Researcher: A helical tyrosine on our target, a polyketide cyclase from Gammaproteobacteria, meets both the strands and the tail of a 74-residue minibinder.

The target sequence is: MSHASGSQTRTFTLPAPCARVFPYFTAEGERQWAPGWAPEMLSGDRKRGSAFRTRAPDGRVTTWIVSAYEPATHRVSYARLAEGSNIGLVDVRCEPADAGRSRISVSYTLTALGSEGDAYVRAFLDDAAYTAYIDEWRQQLTAALAREPR

The binder starts as: DESEEELASEFFIISEEDFELFREYVKEQGLEKQTKYFKVDDFYNVILRGARNIKKVREFFEEEGIEVQYIDPR

Modeller: That tyrosine is the target's Y133. All the structures and binding effects here come from computation rather than measurement. Each variant edits the parent sequence, meaning the best binder so far.

Researcher: The binder's R58, in its third helix, rests against the target's P57. What does R58Q do?

Modeller: It is predicted to leave binding about the same, so the parent sequence stays. Glutamine makes no lasting contact, which suggests that this touch on P57 is dispensable.

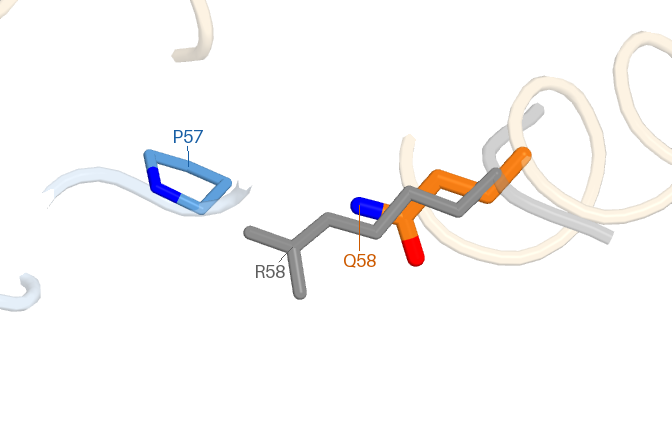
R58Q is shown beside P57, with the old side chain gray, the new one orange and the target blue. Here and below, any dashes link polar atoms that lie close in one sampled model; the discussion ignores those that don't recur across predictions.

Researcher: L7, in the binder's first helix, has a backbone hydrogen bond to target Q140. What about L7M?

Modeller: Expected affinity hardly moves, and leucine stays. Methionine keeps the bond and lies against target Q139 and Q140, but that extra packing apparently adds little.

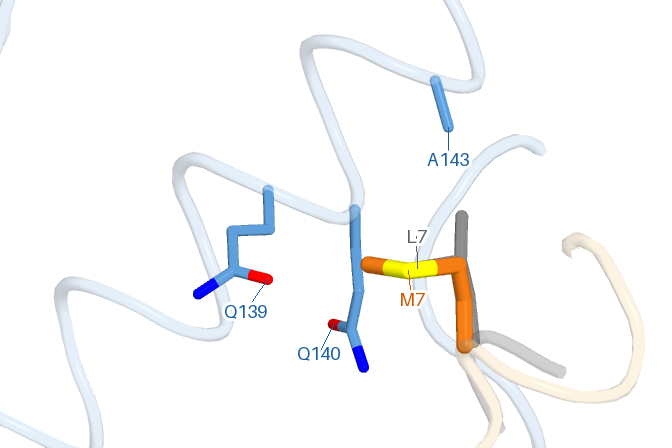
L7M is shown with target Q139, Q140 and A143.

Researcher: On the binder's third strand, F43 covers target A119 and A123. How does F43W fare?

Modeller: No real change in binding is predicted, and the edit is dropped. Tryptophan contacts only A119, so the larger ring seems to find no additional surface.

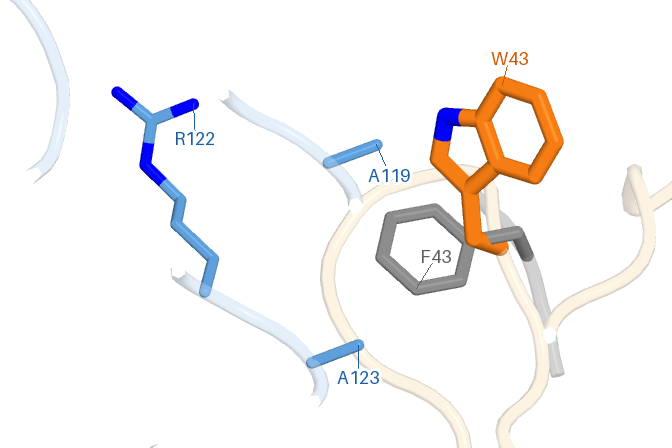
F43W appears beside target A119, R122 and A123.

Researcher: The binder's terminal R74 lies against target W37 and W137, its backbone hydrogen-bonded to Y108. And R74Q?

Modeller: Affinity is expected to be similar, so arginine remains. Glutamine touches target A34 and W37 instead, suggesting that a positive charge is not essential here.

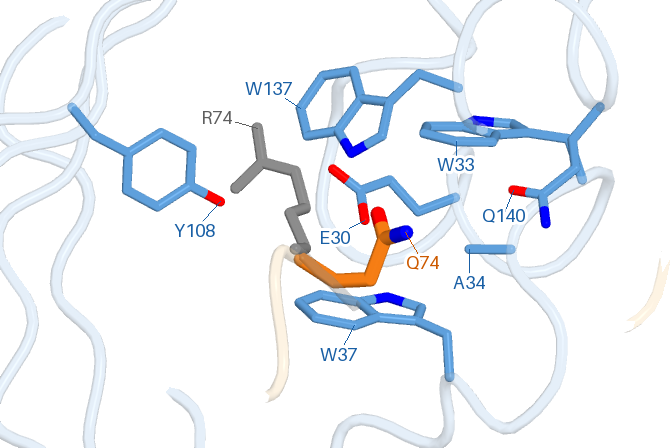
R74Q is shown among target A34, W37, Y108 and W137.

Researcher: V40, on the binder's second strand, touches target D126. What follows from V40E?

Modeller: Predicted binding holds level, and valine stays. Glutamate sits near the like-charged D126, and binder D41 loses its salt bridge to target R122. The contacts don't explain why this is tolerated.

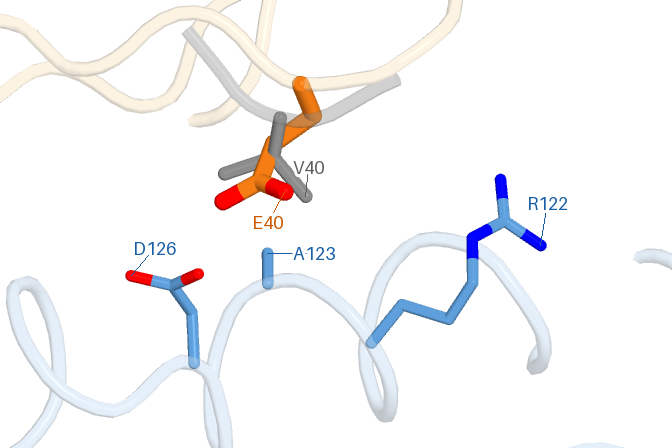
V40E appears with target R122, A123 and D126.

Researcher: In the binder's tail, Q69 leans on target Y120. What does Q69Y bring?

Modeller: It is predicted to impair binding and is discarded. Tyrosine finds no stable partner, and the packing of binder I13 shifts. The rigid ring may fit poorly where a flexible chain can lie.

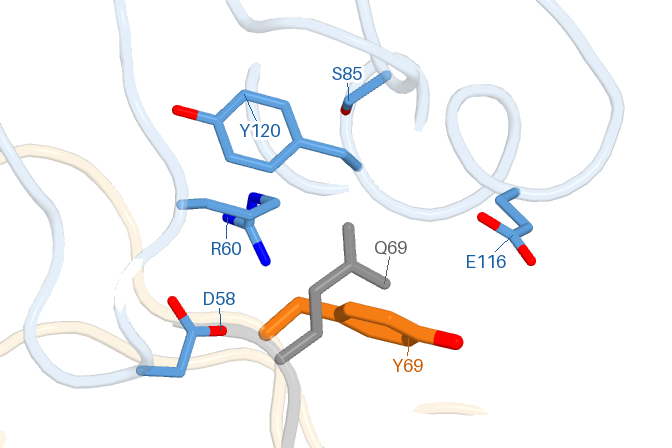
Q69Y is shown near target E116 and Y120.

Researcher: D18, in the binder's second helix, has no consistent contact with the target. What about D18N?

Modeller: This edit is expected to enhance affinity, and it enters the parent sequence. Asparagine makes no consistent contact either, so the interface offers no direct explanation. Removing a negative charge from an acidic binder might help indirectly.

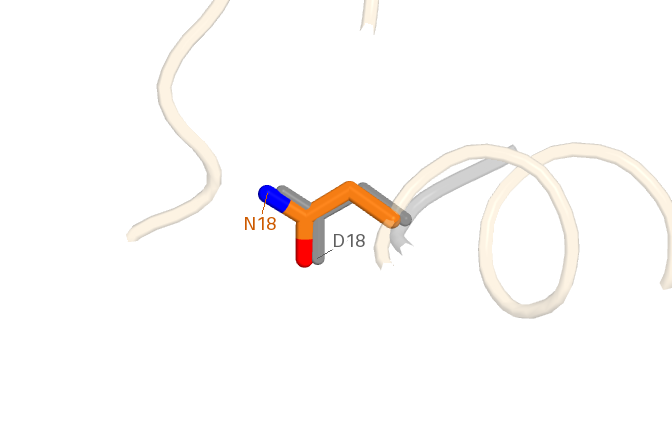
D18N is shown with no target residue close enough to draw.

Researcher: I13, on the binder's first strand, now sits against target A119 and A123. How does I13N compare?

Modeller: The variant is expected to reduce affinity, so isoleucine stays. Asparagine only grazes A119, Y120 and A123. A polar amide is probably a poor match for this largely nonpolar helix face.

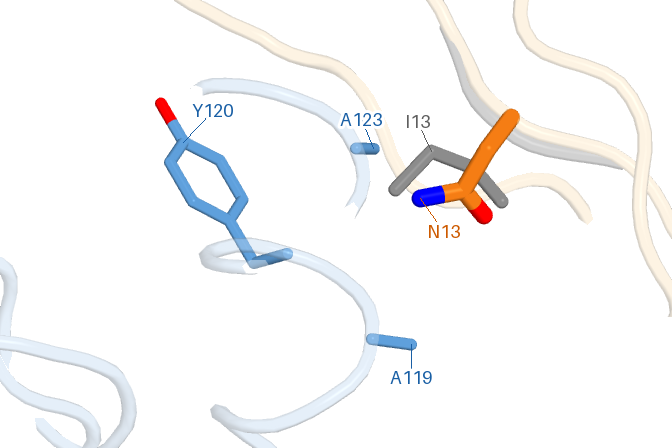
I13N appears beside target A119, Y120 and A123.

Researcher: R49, on the binder's third strand, forms a salt bridge with target E136 and a hydrogen bond with Q139. And R49E?

Modeller: Reversing the charge is predicted to impair binding, and the edit is dropped. Both interactions disappear, and E136 probably repels the new carboxylate.

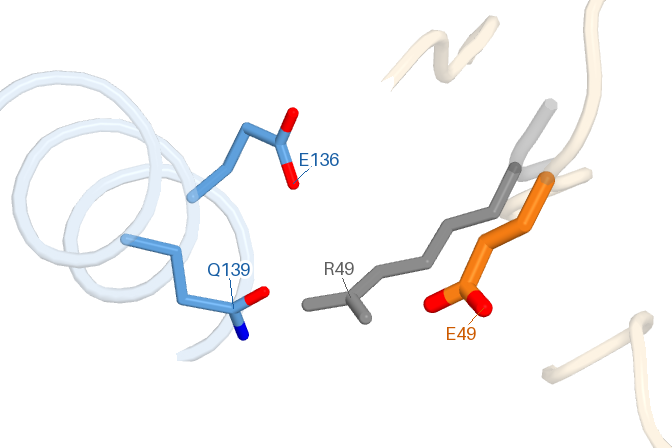
R49E is shown with target E136 and Q139.

Researcher: In this parent sequence, binder R74 touches target E30, W33 and W37, with a salt bridge to E30 and a backbone bond to Y108. What does R74E do?

Modeller: It is expected to reduce affinity and is not kept. Glutamate contacts target W64, pairs with R80 and hydrogen-bonds to Y108 and, through its backbone, Y133. Burying a carboxylate among aromatics may cost more than these bonds repay, and binder A8, S9 and I13 also lose contacts.

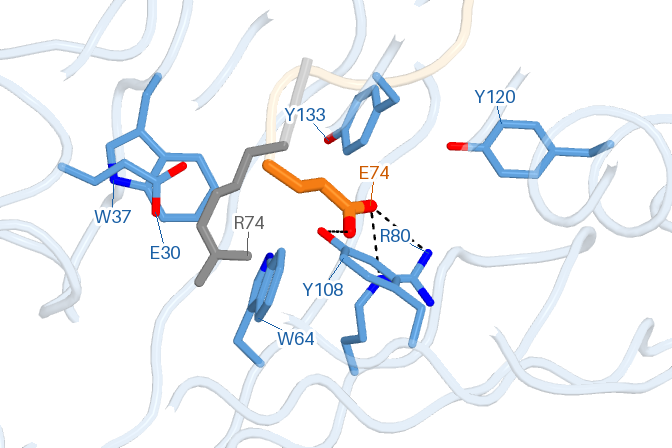
R74E appears among target E30, W64, R80, Y108 and Y133.

Researcher: What if R49P replaces the binder arginine that pairs with target E136 and Q139?

Modeller: That is predicted to impair binding, so R49 remains. Proline holds neither partner and may also distort the strand. Both replacements here point to the value of arginine's polar contacts.

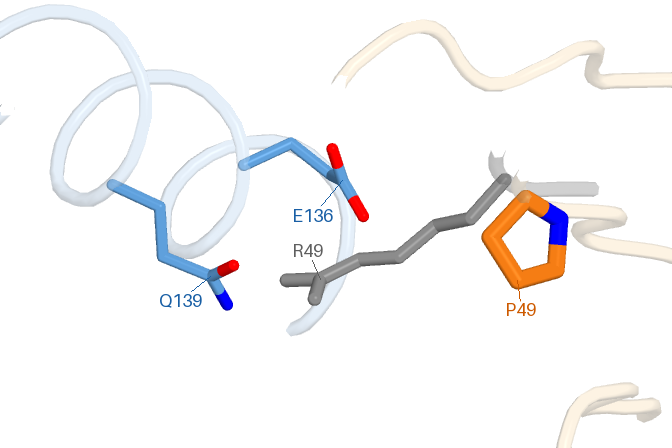
R49P is shown beside target E136 and Q139.

Researcher: How about L7I, where the binder's backbone bonds to target Q140?

Modeller: The swap is expected to reduce affinity, and leucine is retained. Isoleucine keeps the bond and touches Q140, while binder R74 loses its bridge to target E30. Unlike leucine and methionine, isoleucine branches next to the backbone, which may suit this helix less.

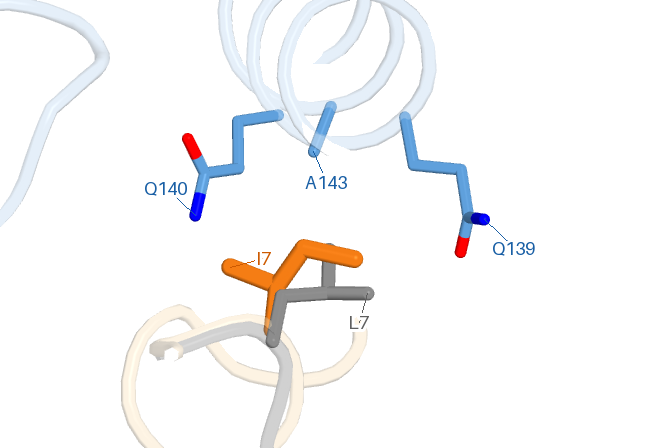
L7I appears with target Q139, Q140 and A143.

Researcher: The binder's D1 just brushes target R147. What happens with D1T?

Modeller: Threonine is predicted to impair binding and is left out. It makes no lasting contact, and binder I47 loses its packing against target A132 and E136. A lost attraction to R147 could contribute, though so faint a contact is thin evidence.

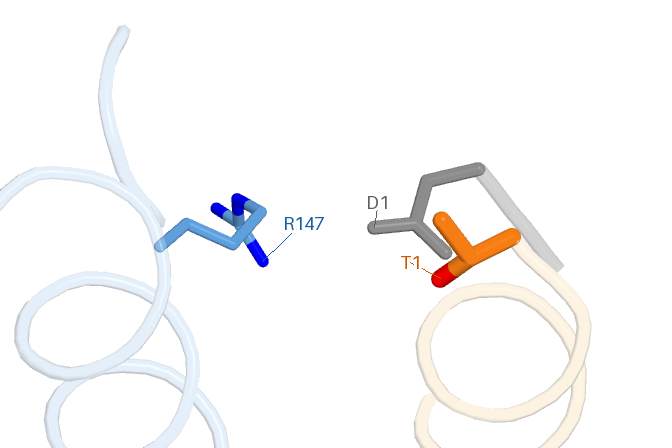
D1T is shown near target R147.

Researcher: And R74M, replacing the binder arginine that bridges to target E30 beside W33 and W37?

Modeller: It is predicted to improve binding and joins D18N in the parent sequence. Methionine nestles among target E30, W37, W64, Y78 and W137, with backbone bonds to Y108 and Y133. This aromatic pocket seems to prefer a flexible nonpolar chain to arginine, glutamine or glutamate.

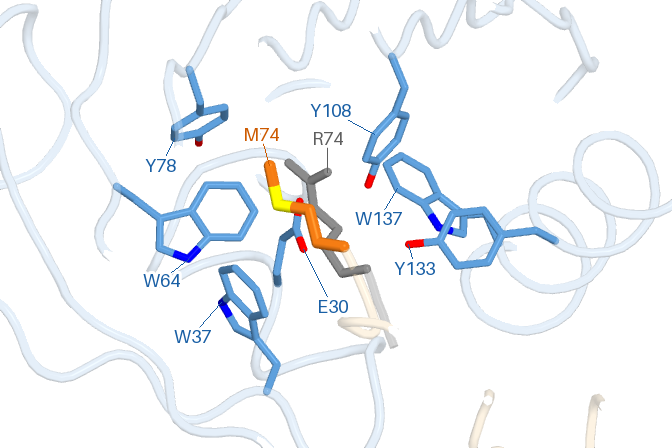
R74M appears among target W37, W64, Y78 and W137.

Researcher: Binder N45, on the third strand, bonds to the backbone of target A123 and touches A129. In the tail, Y70 rests on target P57 and D58, with a backbone bond to R60. What about N45F+Y70R?

Modeller: Together they are expected to reduce affinity, and neither is kept. F45 contacts target A123, F124, A129 and Y133 but loses the hydrogen bond, while R70 keeps the packing without the R60 bond. Either loss could matter, but the pair doesn't separate them.

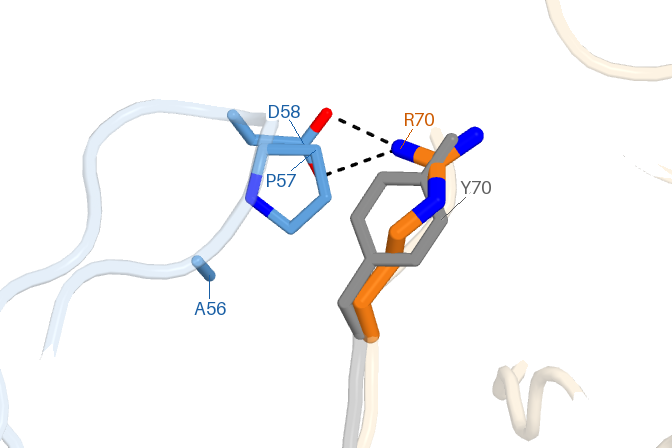
Y70R is shown with target A56, P57 and D58.

Researcher: Binder V68 only skims target D58, next to where Y70 meets P57 and D58. How does V68K+Y70M fare?

Modeller: It is predicted to impair binding severely and is discarded. The binder cannot be placed reliably, so there are no trustworthy new contacts to explain the drop or single out either edit.

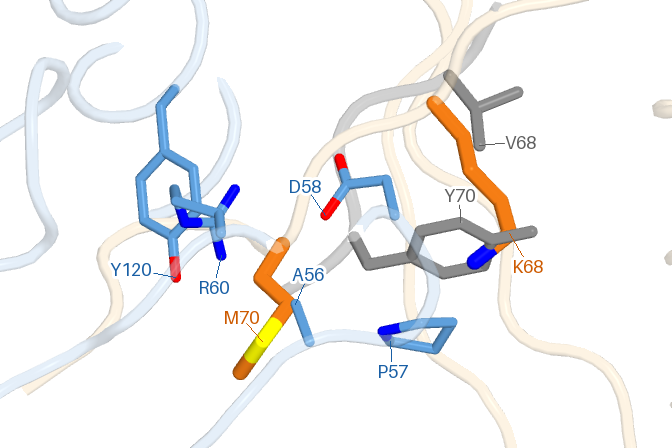
V68K+Y70M is laid onto the earlier design's pose, near target P57, D58, R60 and Y120.

Researcher: The binder's loop residue D41 forms a salt bridge with target R122, and its P73 touches target W37, with a backbone bond to Y133. What does D41S+P73W do?

Modeller: The pair is expected to reduce affinity greatly, so the parent sequence stands. S41 loses the bridge, and W73 spreads across target W33, A34, P35, E136, W137 and Q140. Binder D72 loses salt bridges to target R60 and R80 and a hydrogen bond to T62. The bulky ring may displace the tail, although neither edit is tested alone.

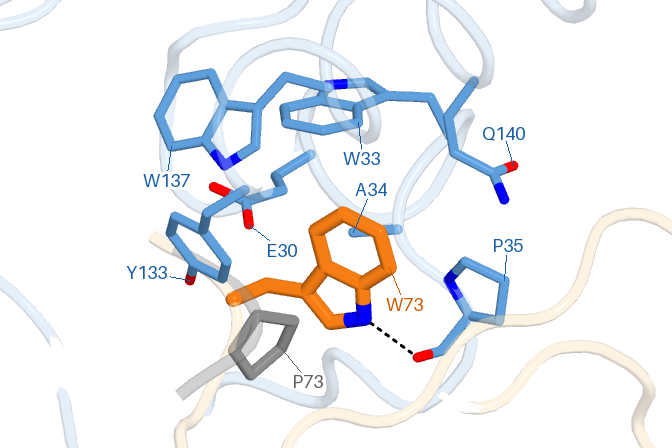
P73W appears among target W33, P35, W137 and Q140.

Researcher: Binder F43 now touches target A119, and binder Q69 bonds to the backbone of target E116. What about F43H+Q69M?

Modeller: This variant is predicted to improve binding, and both edits are kept. H43 stays on A119, while M69 lies along target E116 and Y120. Binder I13, Y70 and I71 gain packing, though salt bridges to target R122 and R60 go. Better nonpolar fit may explain the gain, but the credit belongs to the pair.

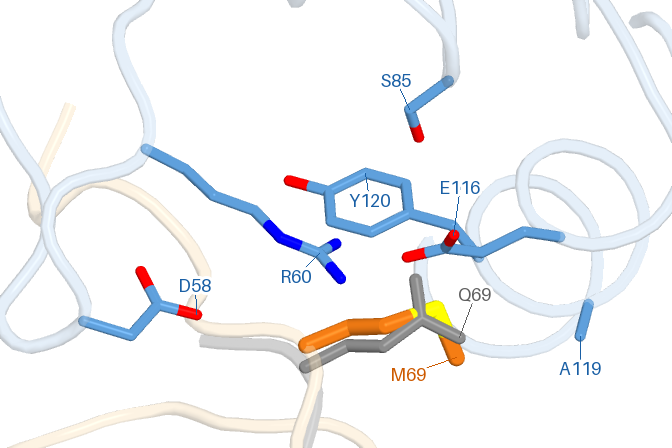
Q69M is shown near target E116, A119 and Y120.

Researcher: Which design comes out best overall?

Modeller: The one carrying D18N+F43H+Q69M+R74M. It is predicted to bind far better than the start, with a confidently modelled interface.

Its sequence is: DESEEELASEFFIISEENFELFREYVKEQGLEKQTKYFKVDDHYNVILRGARNIKKVREFFEEEGIEVMYIDPM

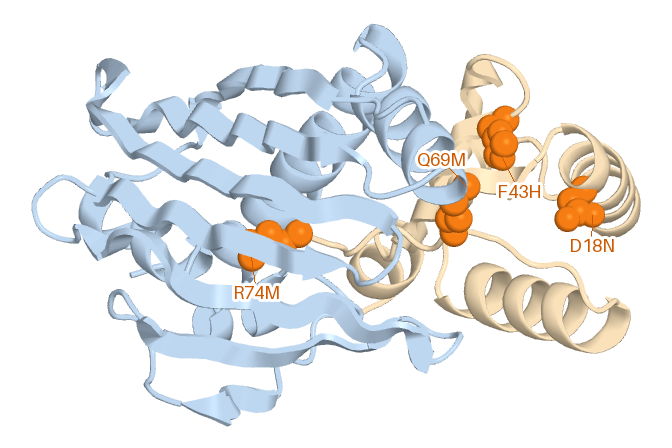
The whole final complex shows the target in pale blue and the binder in pale orange, with side chains that differ from the start as orange spheres.

Researcher: What does this target want from a binder?

Modeller: The predictions favor a tail that ends in a flexible nonpolar side chain at position 74, among the target's W37, W64, Y78 and W137. In the favored tail, M69, Y70, I71 and P73 supply packing, while the acidic D72 pairs with target R80. On the binder's strands, they favor a hydrophobic residue at 13 and arginine at 49 facing target E136, with F11, F38 and I47 adding packing and N45 a hydrogen bond. Histidine at 43 is supported only alongside M69, and positions 40 and 58 tolerate the edits tried.

They disfavor asparagine at 13, glutamate or proline at 49, glutamate at 74, tyrosine at 69, isoleucine at 7 and threonine at 1, as well as the paired edits that replace Y70 or P73. Extra contacts alone do not ensure better predicted binding, especially when existing polar bonds are lost along the way.